# Shaping a nanobody against a DUF2489 protein

Target, a DUF2489 domain-containing protein from Xanthomonadaceae: MTQHMSHEEYIQSVRTRVVEICSGILDGTFPVLEGCRLLSSLRWEAQVDQSDTDFDTFTAIDSETDALPIGEVRRNWDPEALQALEPEIRSATEWASSLALPACKAVVQRFGA

Starting nanobody: QVQLVESGGGSVQPGESLRLSCQASGRTVSDLSMAWYRQAPGKQRELVARIFTIGIIIYGDSAWGRFTISRDNTRNTVYLQMTSLNVEDTAVYYCNGKGPFGAGSPDSGDYWGRGTQVTVSS

Here is the predicted structure of the unmutated complex.
């Protein structure tokens, strides 16, 4: 088993990463919009139920904000266009935080015990 | 111009049910994140329920288990079915519609109805 991670060990490693992202959102060290996008993408590998309302929240936030240049894609954008979008990105971040913080808290409680 | 018009409010006794309706015009409800908020006298406005454009639903703590939000795209209407009403549910209920961020439309804003009064008294 030294070179081969069991299925359970892999899932736990993904869940640890989920807790790290959620904790960063909660303490303000990780951007909430980028965090929701990542959390939504990790849903299957973390073995999250299709009816999980916390991950549903992350997916919904990502869907509502996916047109905004967030994370690495920003380097492909004109700097003046990015500056013009900053008020909307700030507004989206505030909106997303009000929805994501309760969901992140619940996820950390479930996965990080 | 986007308009949201609430209806279905009124006075009821504890334990009874009401259904609120929010009819939209100027935009399709499926293109908006639609929500119900409420504000009781002396309190801050609070989220009751939200249905996102992709169909995901979330509920506020006060609504959980008793209220249901739904969307009827053919009538361009969002509903709030309220059951097991109690005195603490007395408030003005507001319909809200939020356009997606980064849509490039001048109407990607935040739309509110004028509210409908719900009064629960014995």
């Amino acid at each position: 088993m030294t070179q081969h991670m069991s299925h359970e060990e892999y899932i736990q490693s993904v869940r640890t990463r989920v807790v790290e992202i959620c904790s960063g959102i909660l303490d303000g060290t990780f951007p909430v919009l980028e965090g929701c996008r990542l959390l939504s993408s990790l849903r299957w590998e973390a073995q999250v139920d299709q009816s999980d309302t916390d991950f549903d929240t992350f997916t919904a936030i990502d869907s509502e904000t996916d047109a905004l240049p967030i994370g690495e894609v920003r380097r492909n954008w004109d700097p003046e266009a990015l500056q013009a979008l900053e008020p909307e990105i700030r507004s989206a971040t505030e909106w997303a935080s009000s929805l994501a913080l309760p969901a992140c808290k619940a996820v950390v409680q479930r996965f990080g015990a | 111009q986007v308009q949201l018009v609430e209806s279905g409010g009124g006075s009821v006794q504890p334990g009874e049910s009401l259904r609120l309706s929010c009819q939209a015009s100027g935009r399709t409800v499926s293109d908006l994140s639609m929500a119900w908020y409420r504000q009781a006298p002396g309190k801050q406005r609070e989220l009751v329920a939200r249905i996102f454009t992709i169909g995901i639903i979330i509920y506020g703590d006060s609504a959980w288990g008793r209220f249901t939000i739904s969307r009827d795209n053919t009538r361009n209407t969002v509903y709030l079915q309220m059951t097991s009403l109690n005195v603490e549910d007395t408030a003005v209920y507001y319909c809200n519609g939020k356009g997606p961020f980064g849509a490039g439309s001048p109407d990607s804003g935040d739309y509110w109805g004028r509210g409908t009064q719900v009064t629960v008294s014995s």

The target site is mostly helical, spanning Thr53 to Thr65 and Leu85 to Leu99, with a loop at Asp66 to Leu68. The nanobody meets it through CDR2 and CDR3. Numbering is sequential along each chain, not by antibody convention.

Every structure and every effect on binding described here comes from calculation, not experiment. Each round makes substitutions in the parent sequence, the best nanobody so far.

## Round 1: I56F/K98V

Ile56 in CDR2 rests against the target's Asp56, Thr59 and Ala60, while Lys98 in CDR3 has no steady partner. What do an aromatic ring and a small hydrophobe do in their places?

Result: a predicted gain, and both are carried forward. Phe56 gives up target Ala60, but Val98 reaches target Trp95 and binder Arg50 meets target Leu99. The added nonpolar contact may outweigh the loss of a backbone hydrogen bond from binder Phe101 to target Glu64.

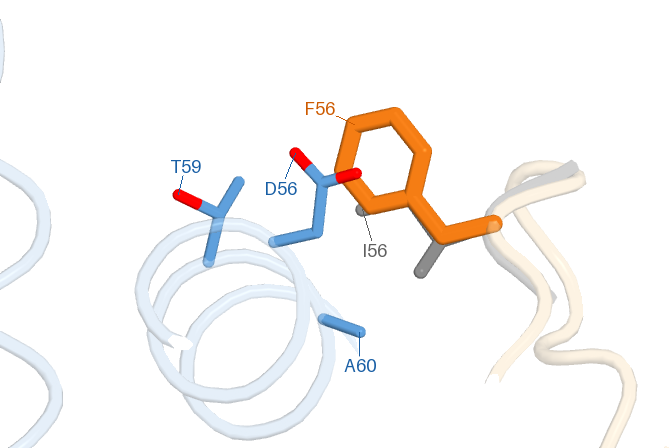
I56F beside target Asp56, Thr59 and Ala60, with the old side chain gray, the new one orange and target residues blue. Only one of the repeated predictions is pictured each time, with dashes for its possible hydrogen bonds; the description keeps to bonds found in a majority of the models.

## Round 2: F52Y/I54L/S105R

Phe52 lies against target Ala60, Glu64, Trp95 and Leu99, Ile54 against target Thr59, Ala60 and Ser63, and Ser105 grazes target Glu88. How do a hydroxyl, a shifted branch and a positive charge fare?

Result: a large predicted loss. No reliable binding pose emerges. Phe52's largely nonpolar surroundings may not accept a hydroxyl, though any of the three changes could be responsible.

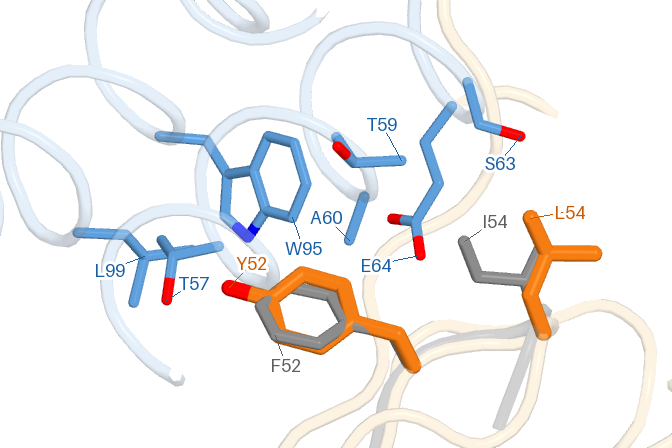
F52Y and I54L laid onto the parent's pose, near target Ala60, Ser63, Glu64, Trp95 and Leu99.

## Round 3: F56I/S105P

Phe56 touches target Asp56 and Thr59, and Ser105 only brushes target Glu88. What follows from restoring isoleucine and stiffening CDR3?

Result: essentially no predicted change, so the parent sequence stays. Ile56 regains target Ala60, binder Phe101 recovers its backbone bond, and Pro105 makes no steady contact. This suggests that Val98 supplied the gain in round 1.

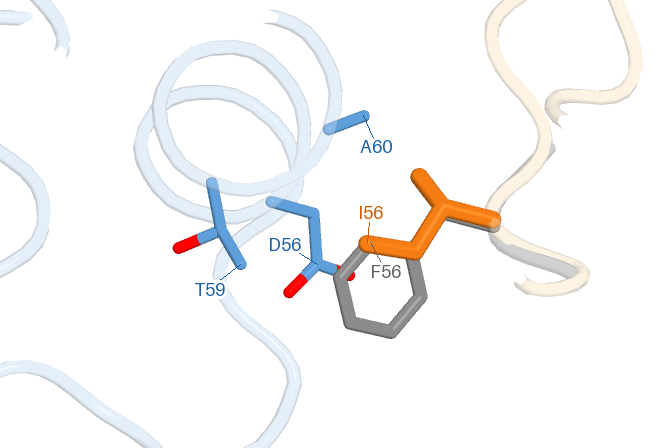
F56I beside target Asp56, Thr59 and Ala60.

## Round 4: F56L/G102D

Phe56 sits on target Asp56 and Thr59, while the backbone of Gly102 in CDR3 hydrogen-bonds to target Glu88. What do leucine and an acid bring?

Result: strongly disfavored by the calculation. The pose shifts, although Asp102 keeps the backbone bond and Leu56 touches target Asp56 and Ala60. Repulsion between Asp102 and target Glu88 is a plausible cause.

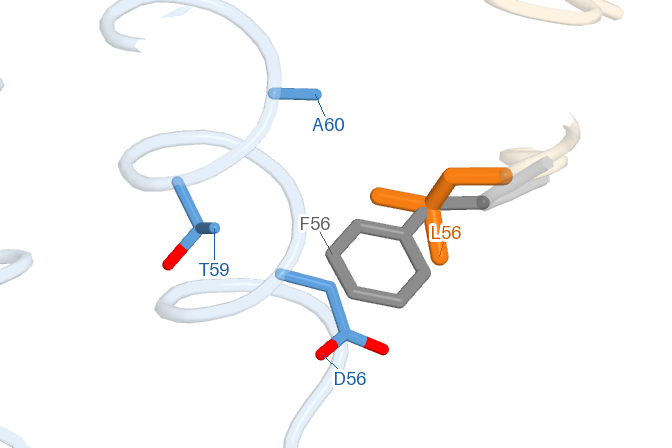
F56L beside target Asp56, Thr59 and Ala60.

## Round 5: G102L/A103S

Gly102 binds target Glu88 through its backbone, and Ala103 skims target Ala67. What if the first grows and the second turns polar?

Result: a poorer predicted binder. Leu102 keeps the bond and adds target Ala67 and Leu85, while Ser103 has no steady partner. The contacts do not explain the loss.

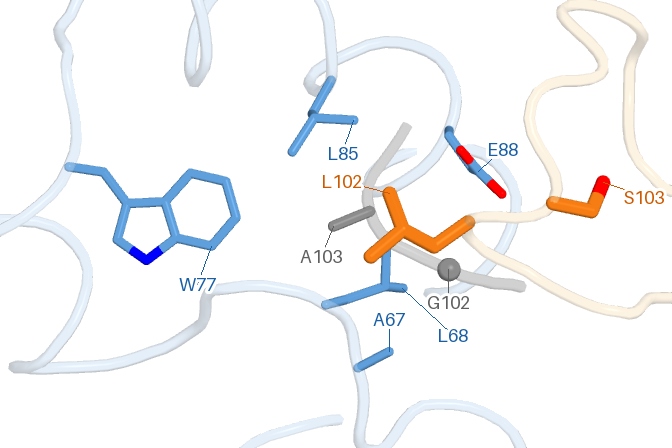
G102L and A103S near target Ala67, Leu68, Leu85 and Glu88.

## Round 6: F56H/P100K

Phe56 contacts target Asp56 and Thr59, and Pro100 in CDR3 scarcely reaches target Glu88. How does the site respond to a polar ring and a lysine?

Result: a large predicted gain, and both enter the parent sequence. His56 nestles against target Thr53, Asp56, Thr57 and Ala60, hydrogen-bonding to Thr57's side chain and backbone. Lys100 lies along target Glu64 and forms a salt bridge with target Asp66. Binder Phe52 trades target Glu64 for Ile61, and binder Phe101 regains its backbone bond. Both new residues find complementary polar partners, so both may contribute.

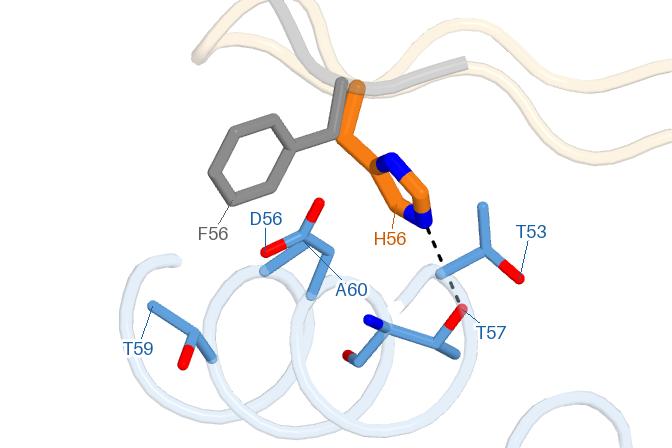
F56H among target Thr53, Asp56, Thr57, Thr59 and Ala60.

## Round 7: H56Y/I58V/S105K

His56 hydrogen-bonds to target Thr57, Ile58 in CDR2 grazes target Thr57 and Leu99, and Ser105 grazes target Glu88. What comes of a larger ring, a shorter branch and another lysine?

Result: disfavored by the calculation. Tyr56 touches target Asp56, Thr59 and Ala60 without the histidine's hydrogen bonds, the likeliest cost. Val58 stays marginal, and Lys105 finds no lasting partner.

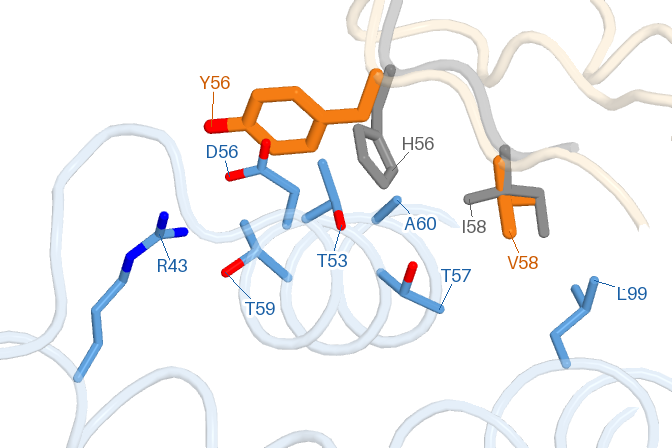
H56Y and I58V near target Asp56, Thr57, Thr59, Ala60 and Leu99.

## Round 8: I54S/K100L/S108G

Ile54 covers target Ala60, Lys100 meets target Glu64 and Asp66, and Ser108 in CDR3 brushes target Glu88. What happens with two smaller residues and one charge fewer?

Result: a much poorer predicted binder. Leu100 still touches target Glu64 but cannot form the salt bridge, Ser54 hardly reaches target Ala60, and Gly108 has no steady contact. Lost charge pairing and thinner packing probably both matter.

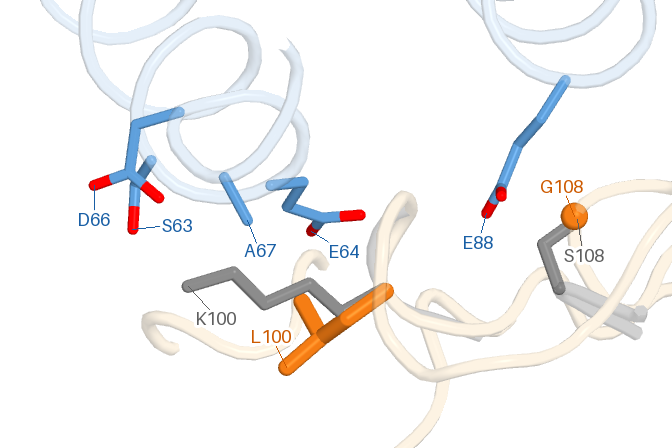
K100L and S108G with target Glu64, Asp66 and Glu88.

## Round 9: F52W/T53A/I54V

Phe52 contacts target Ala60, Ile61, Trp95 and Leu99, binder Thr53 hydrogen-bonds to target Glu64, and Ile54 touches target Ala60. How does CDR2 take a bigger ring with smaller neighbors?

Result: a large predicted loss, with no dependable pose. Tryptophan may be too bulky between the target helices, but its effect cannot be separated from the other two.

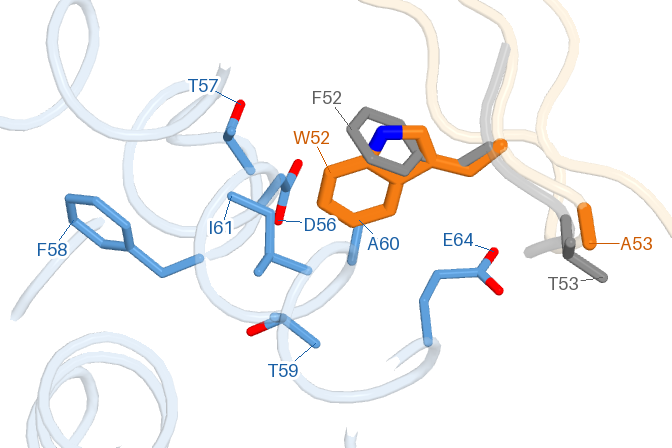
F52W and T53A laid onto the parent's pose, near target Ala60, Ile61 and Glu64.

## Round 10: I54V/H56I/P106A

Ile54 rests on target Ala60, His56 bonds to target Thr57, and Pro106 in CDR3 has no steady contact. What do three aliphatic replacements do?

Result: a predicted loss. Val54 touches target Ser63 instead, and Ala106 remains unengaged. Ile56 contacts target Asp56, Thr59 and Ala60 without hydrogen bonds, and binder Phe52 loses target Ile61. This echoes round 7 and again points to the histidine's value.

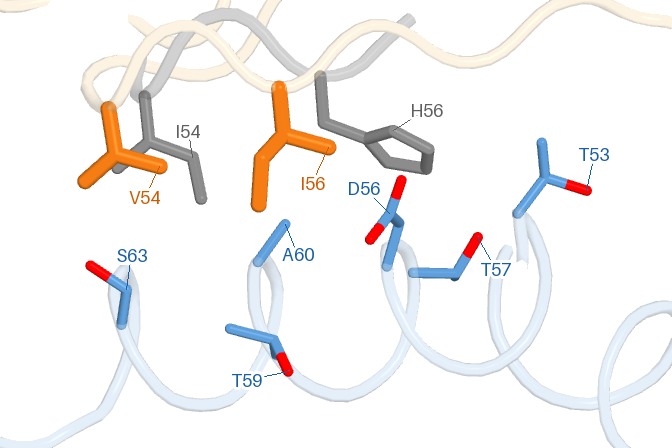
H56I and I54V near target Asp56, Thr57, Thr59, Ala60 and Ser63.

## Round 11: F52M/F101Y

Phe52 contacts target Ala60, Ile61, Trp95 and Leu99. Phe101 in CDR3 sits among target Thr65, Leu68, Ser91, Ala92 and Trp95, its backbone bonded to target Glu64. What if one ring becomes a flexible chain and the other gains a hydroxyl?

Result: strongly disfavored by the calculation. The model finds no trustworthy pose, perhaps because both rings flanking target Trp95 change at once.

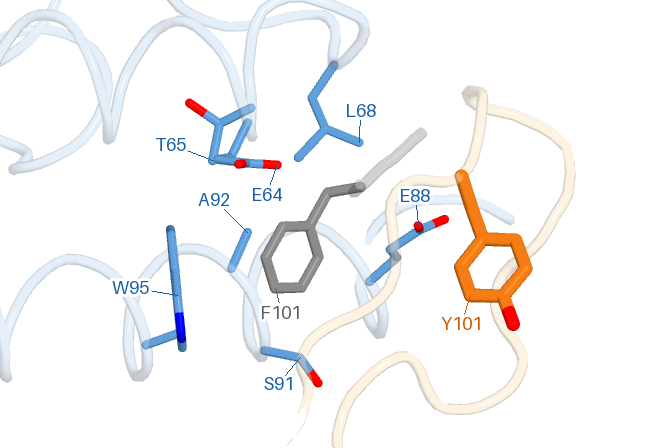
F101Y laid onto the parent's pose, among target Thr65, Leu68, Ser91, Ala92 and Trp95.

## Round 12: R50I/T53I/G102R

Arg50 in CDR2 leans on target Leu99, binder Thr53 bonds to target Glu64 through side chain and backbone, and Gly102 bonds to target Glu88. What follows from two isoleucines and an arginine in CDR3?

Result: a better predicted binder, and all three are kept. Ile50 offers target Leu99 a nonpolar partner. Ile53 retains the backbone bond to target Glu64, which gains a hydrogen bond from binder Ser33 in CDR1. Binder Ile58 and Ala103 pick up target Thr57 and Leu85, respectively. Arg102 only skims target Ala67, Leu68 and Glu88, though its charge may suit this acidic surface.

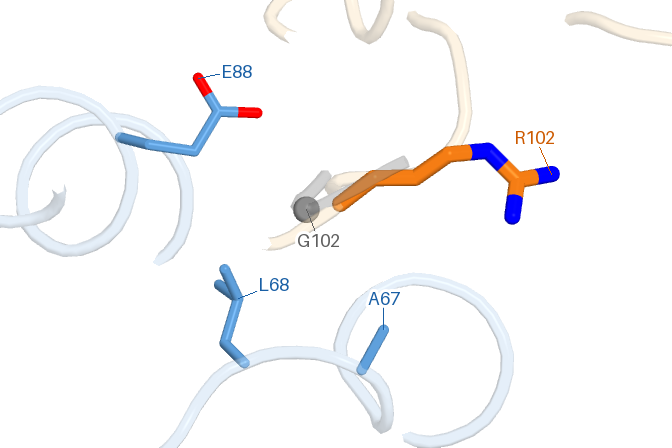
G102R near target Ala67, Leu68 and Glu88.

## Round 13: F52G/V98S/F101L

Phe52, Val98 and Phe101 all touch target Trp95, and the two rings also reach neighbors such as target Ile61 and Leu68. How do glycine, serine and leucine serve here?

Result: a large predicted loss. No convincing pose remains, probably because so much nonpolar surface around target Trp95 disappears together.

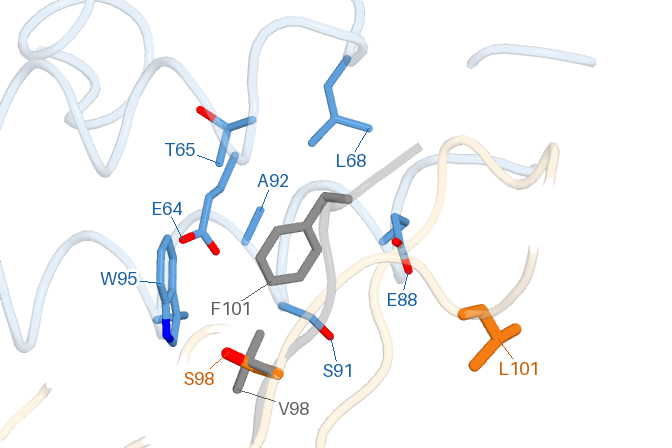
F101L and V98S laid onto the parent's pose, near target Leu68, Ala92 and Trp95.

## Round 14: T28S/I50L/S105L

Thr28 in CDR1 has no steady contact, Ile50 touches target Leu99, and Ser105 brushes target Glu88. What do two conservative swaps and an added hydrophobe do?

Result: favored by the calculation, giving a new parent sequence. Leu50 stays on target Leu99, and binder Ile58 leaves target Thr57 to join it. The backbone of binder Ala103 now bonds to target Glu88. Ser28 and Leu105 have no steady contacts, so the gain may come from these small rearrangements.

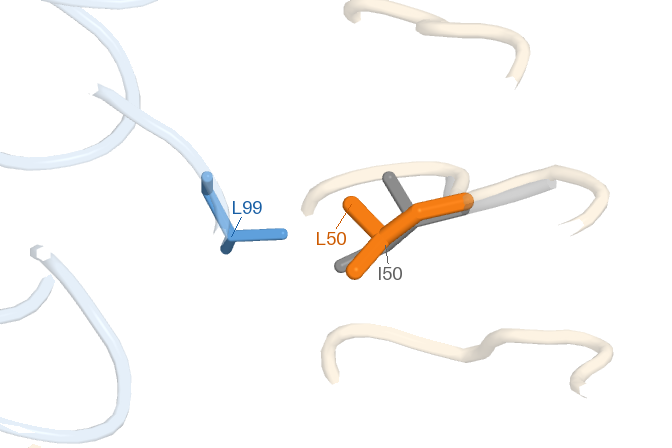
I50L beside target Leu99.

## Round 15: I58M/F101Y/G104V

Ile58 touches target Leu99, Phe101 sits between target Leu68 and Trp95, and Gly104 in CDR3 bonds through its backbone to target Glu88. What happens with methionine, tyrosine and valine?

Result: a poorer predicted binder. Met58 and Tyr101 keep their predecessors' contacts, but Val104 loses the bond and only grazes target Leu85. The loop may need glycine's flexibility, although the tyrosine hydroxyl could also carry a cost.

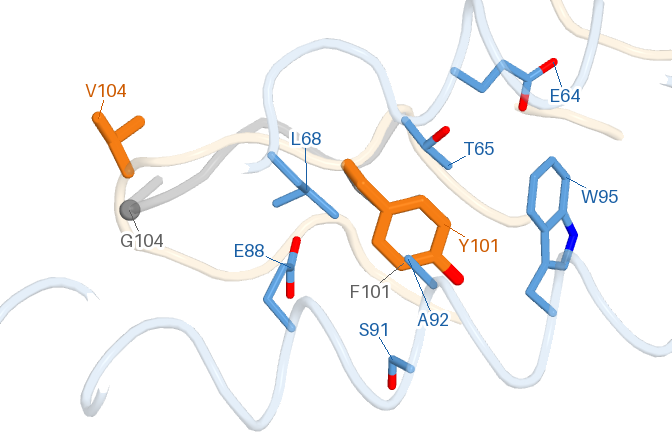
F101Y and G104V with target Leu68, Glu88, Ala92 and Trp95.

## Round 16: F101L/G104L

Phe101 contacts target Thr65, Leu68, Glu88, Ser91, Ala92 and Trp95, while Gly104 bonds to target Glu88. How does leucine fare at both positions?

Result: strongly disfavored by the calculation. Leu101 keeps the backbone bond to target Glu64 but loses target Thr65, Ser91 and Trp95, and Leu104 has no steady contact. A new bond from binder Lys100 to the backbone of target Ser63 does not compensate. Since position 104 also lost its bond in round 15, the steeper fall suggests that the ring at 101 matters.

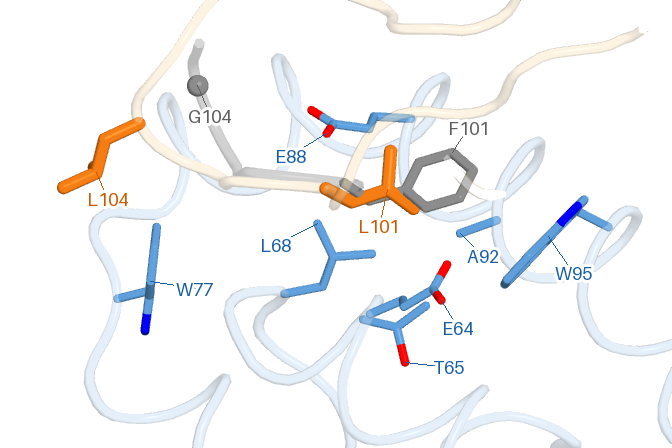
F101L and G104L with target Thr65, Leu68, Glu88, Ala92 and Trp95.

## The final design

The best design comes from round 14 and is a far better predicted binder than the start, with a confidently modelled interface. It carries T28S/R50L/T53I/I56H/K98V/P100K/G102R/S105L.

Final nanobody: QVQLVESGGGSVQPGESLRLSCQASGRSVSDLSMAWYRQAPGKQRELVALIFIIGHIIYGDSAWGRFTISRDNTRNTVYLQMTSLNVEDTAVYYCNGVGKFRAGLPDSGDYWGRGTQVTVSS

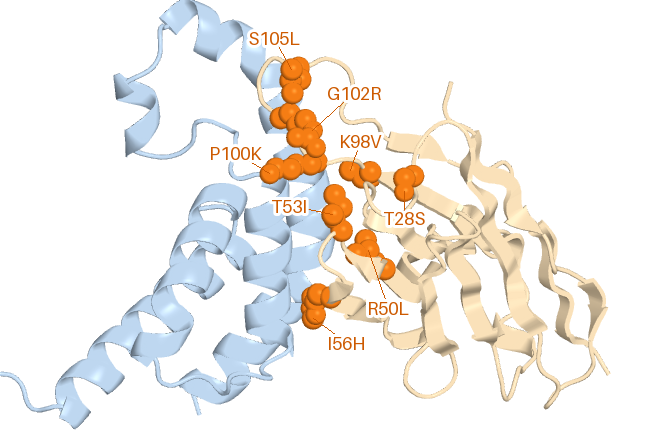
The final complex, with the target pale blue, the binder pale orange and side chains that differ from the start as orange spheres.

## What this target wants

The predictions favor nonpolar cover over the target's Trp95 and Leu99: phenylalanine at binder positions 52 and 101, supported by Val98, Leu50 and Ile58, with Ile54 on target Ala60. Around this core they favor matched polar partners, namely binder His56 for target Thr57 and binder Lys100 for target Asp66. Backbone hydrogen bonds complete the interface, from binder positions 53 and 101 to target Glu64 and from 102 to 104 to target Glu88.

The calculations argue against replacing either phenylalanine, removing the histidine or lysine, putting an acid at binder position 102, or enlarging Gly104. These substitutions always come with others, so each warning is an inference.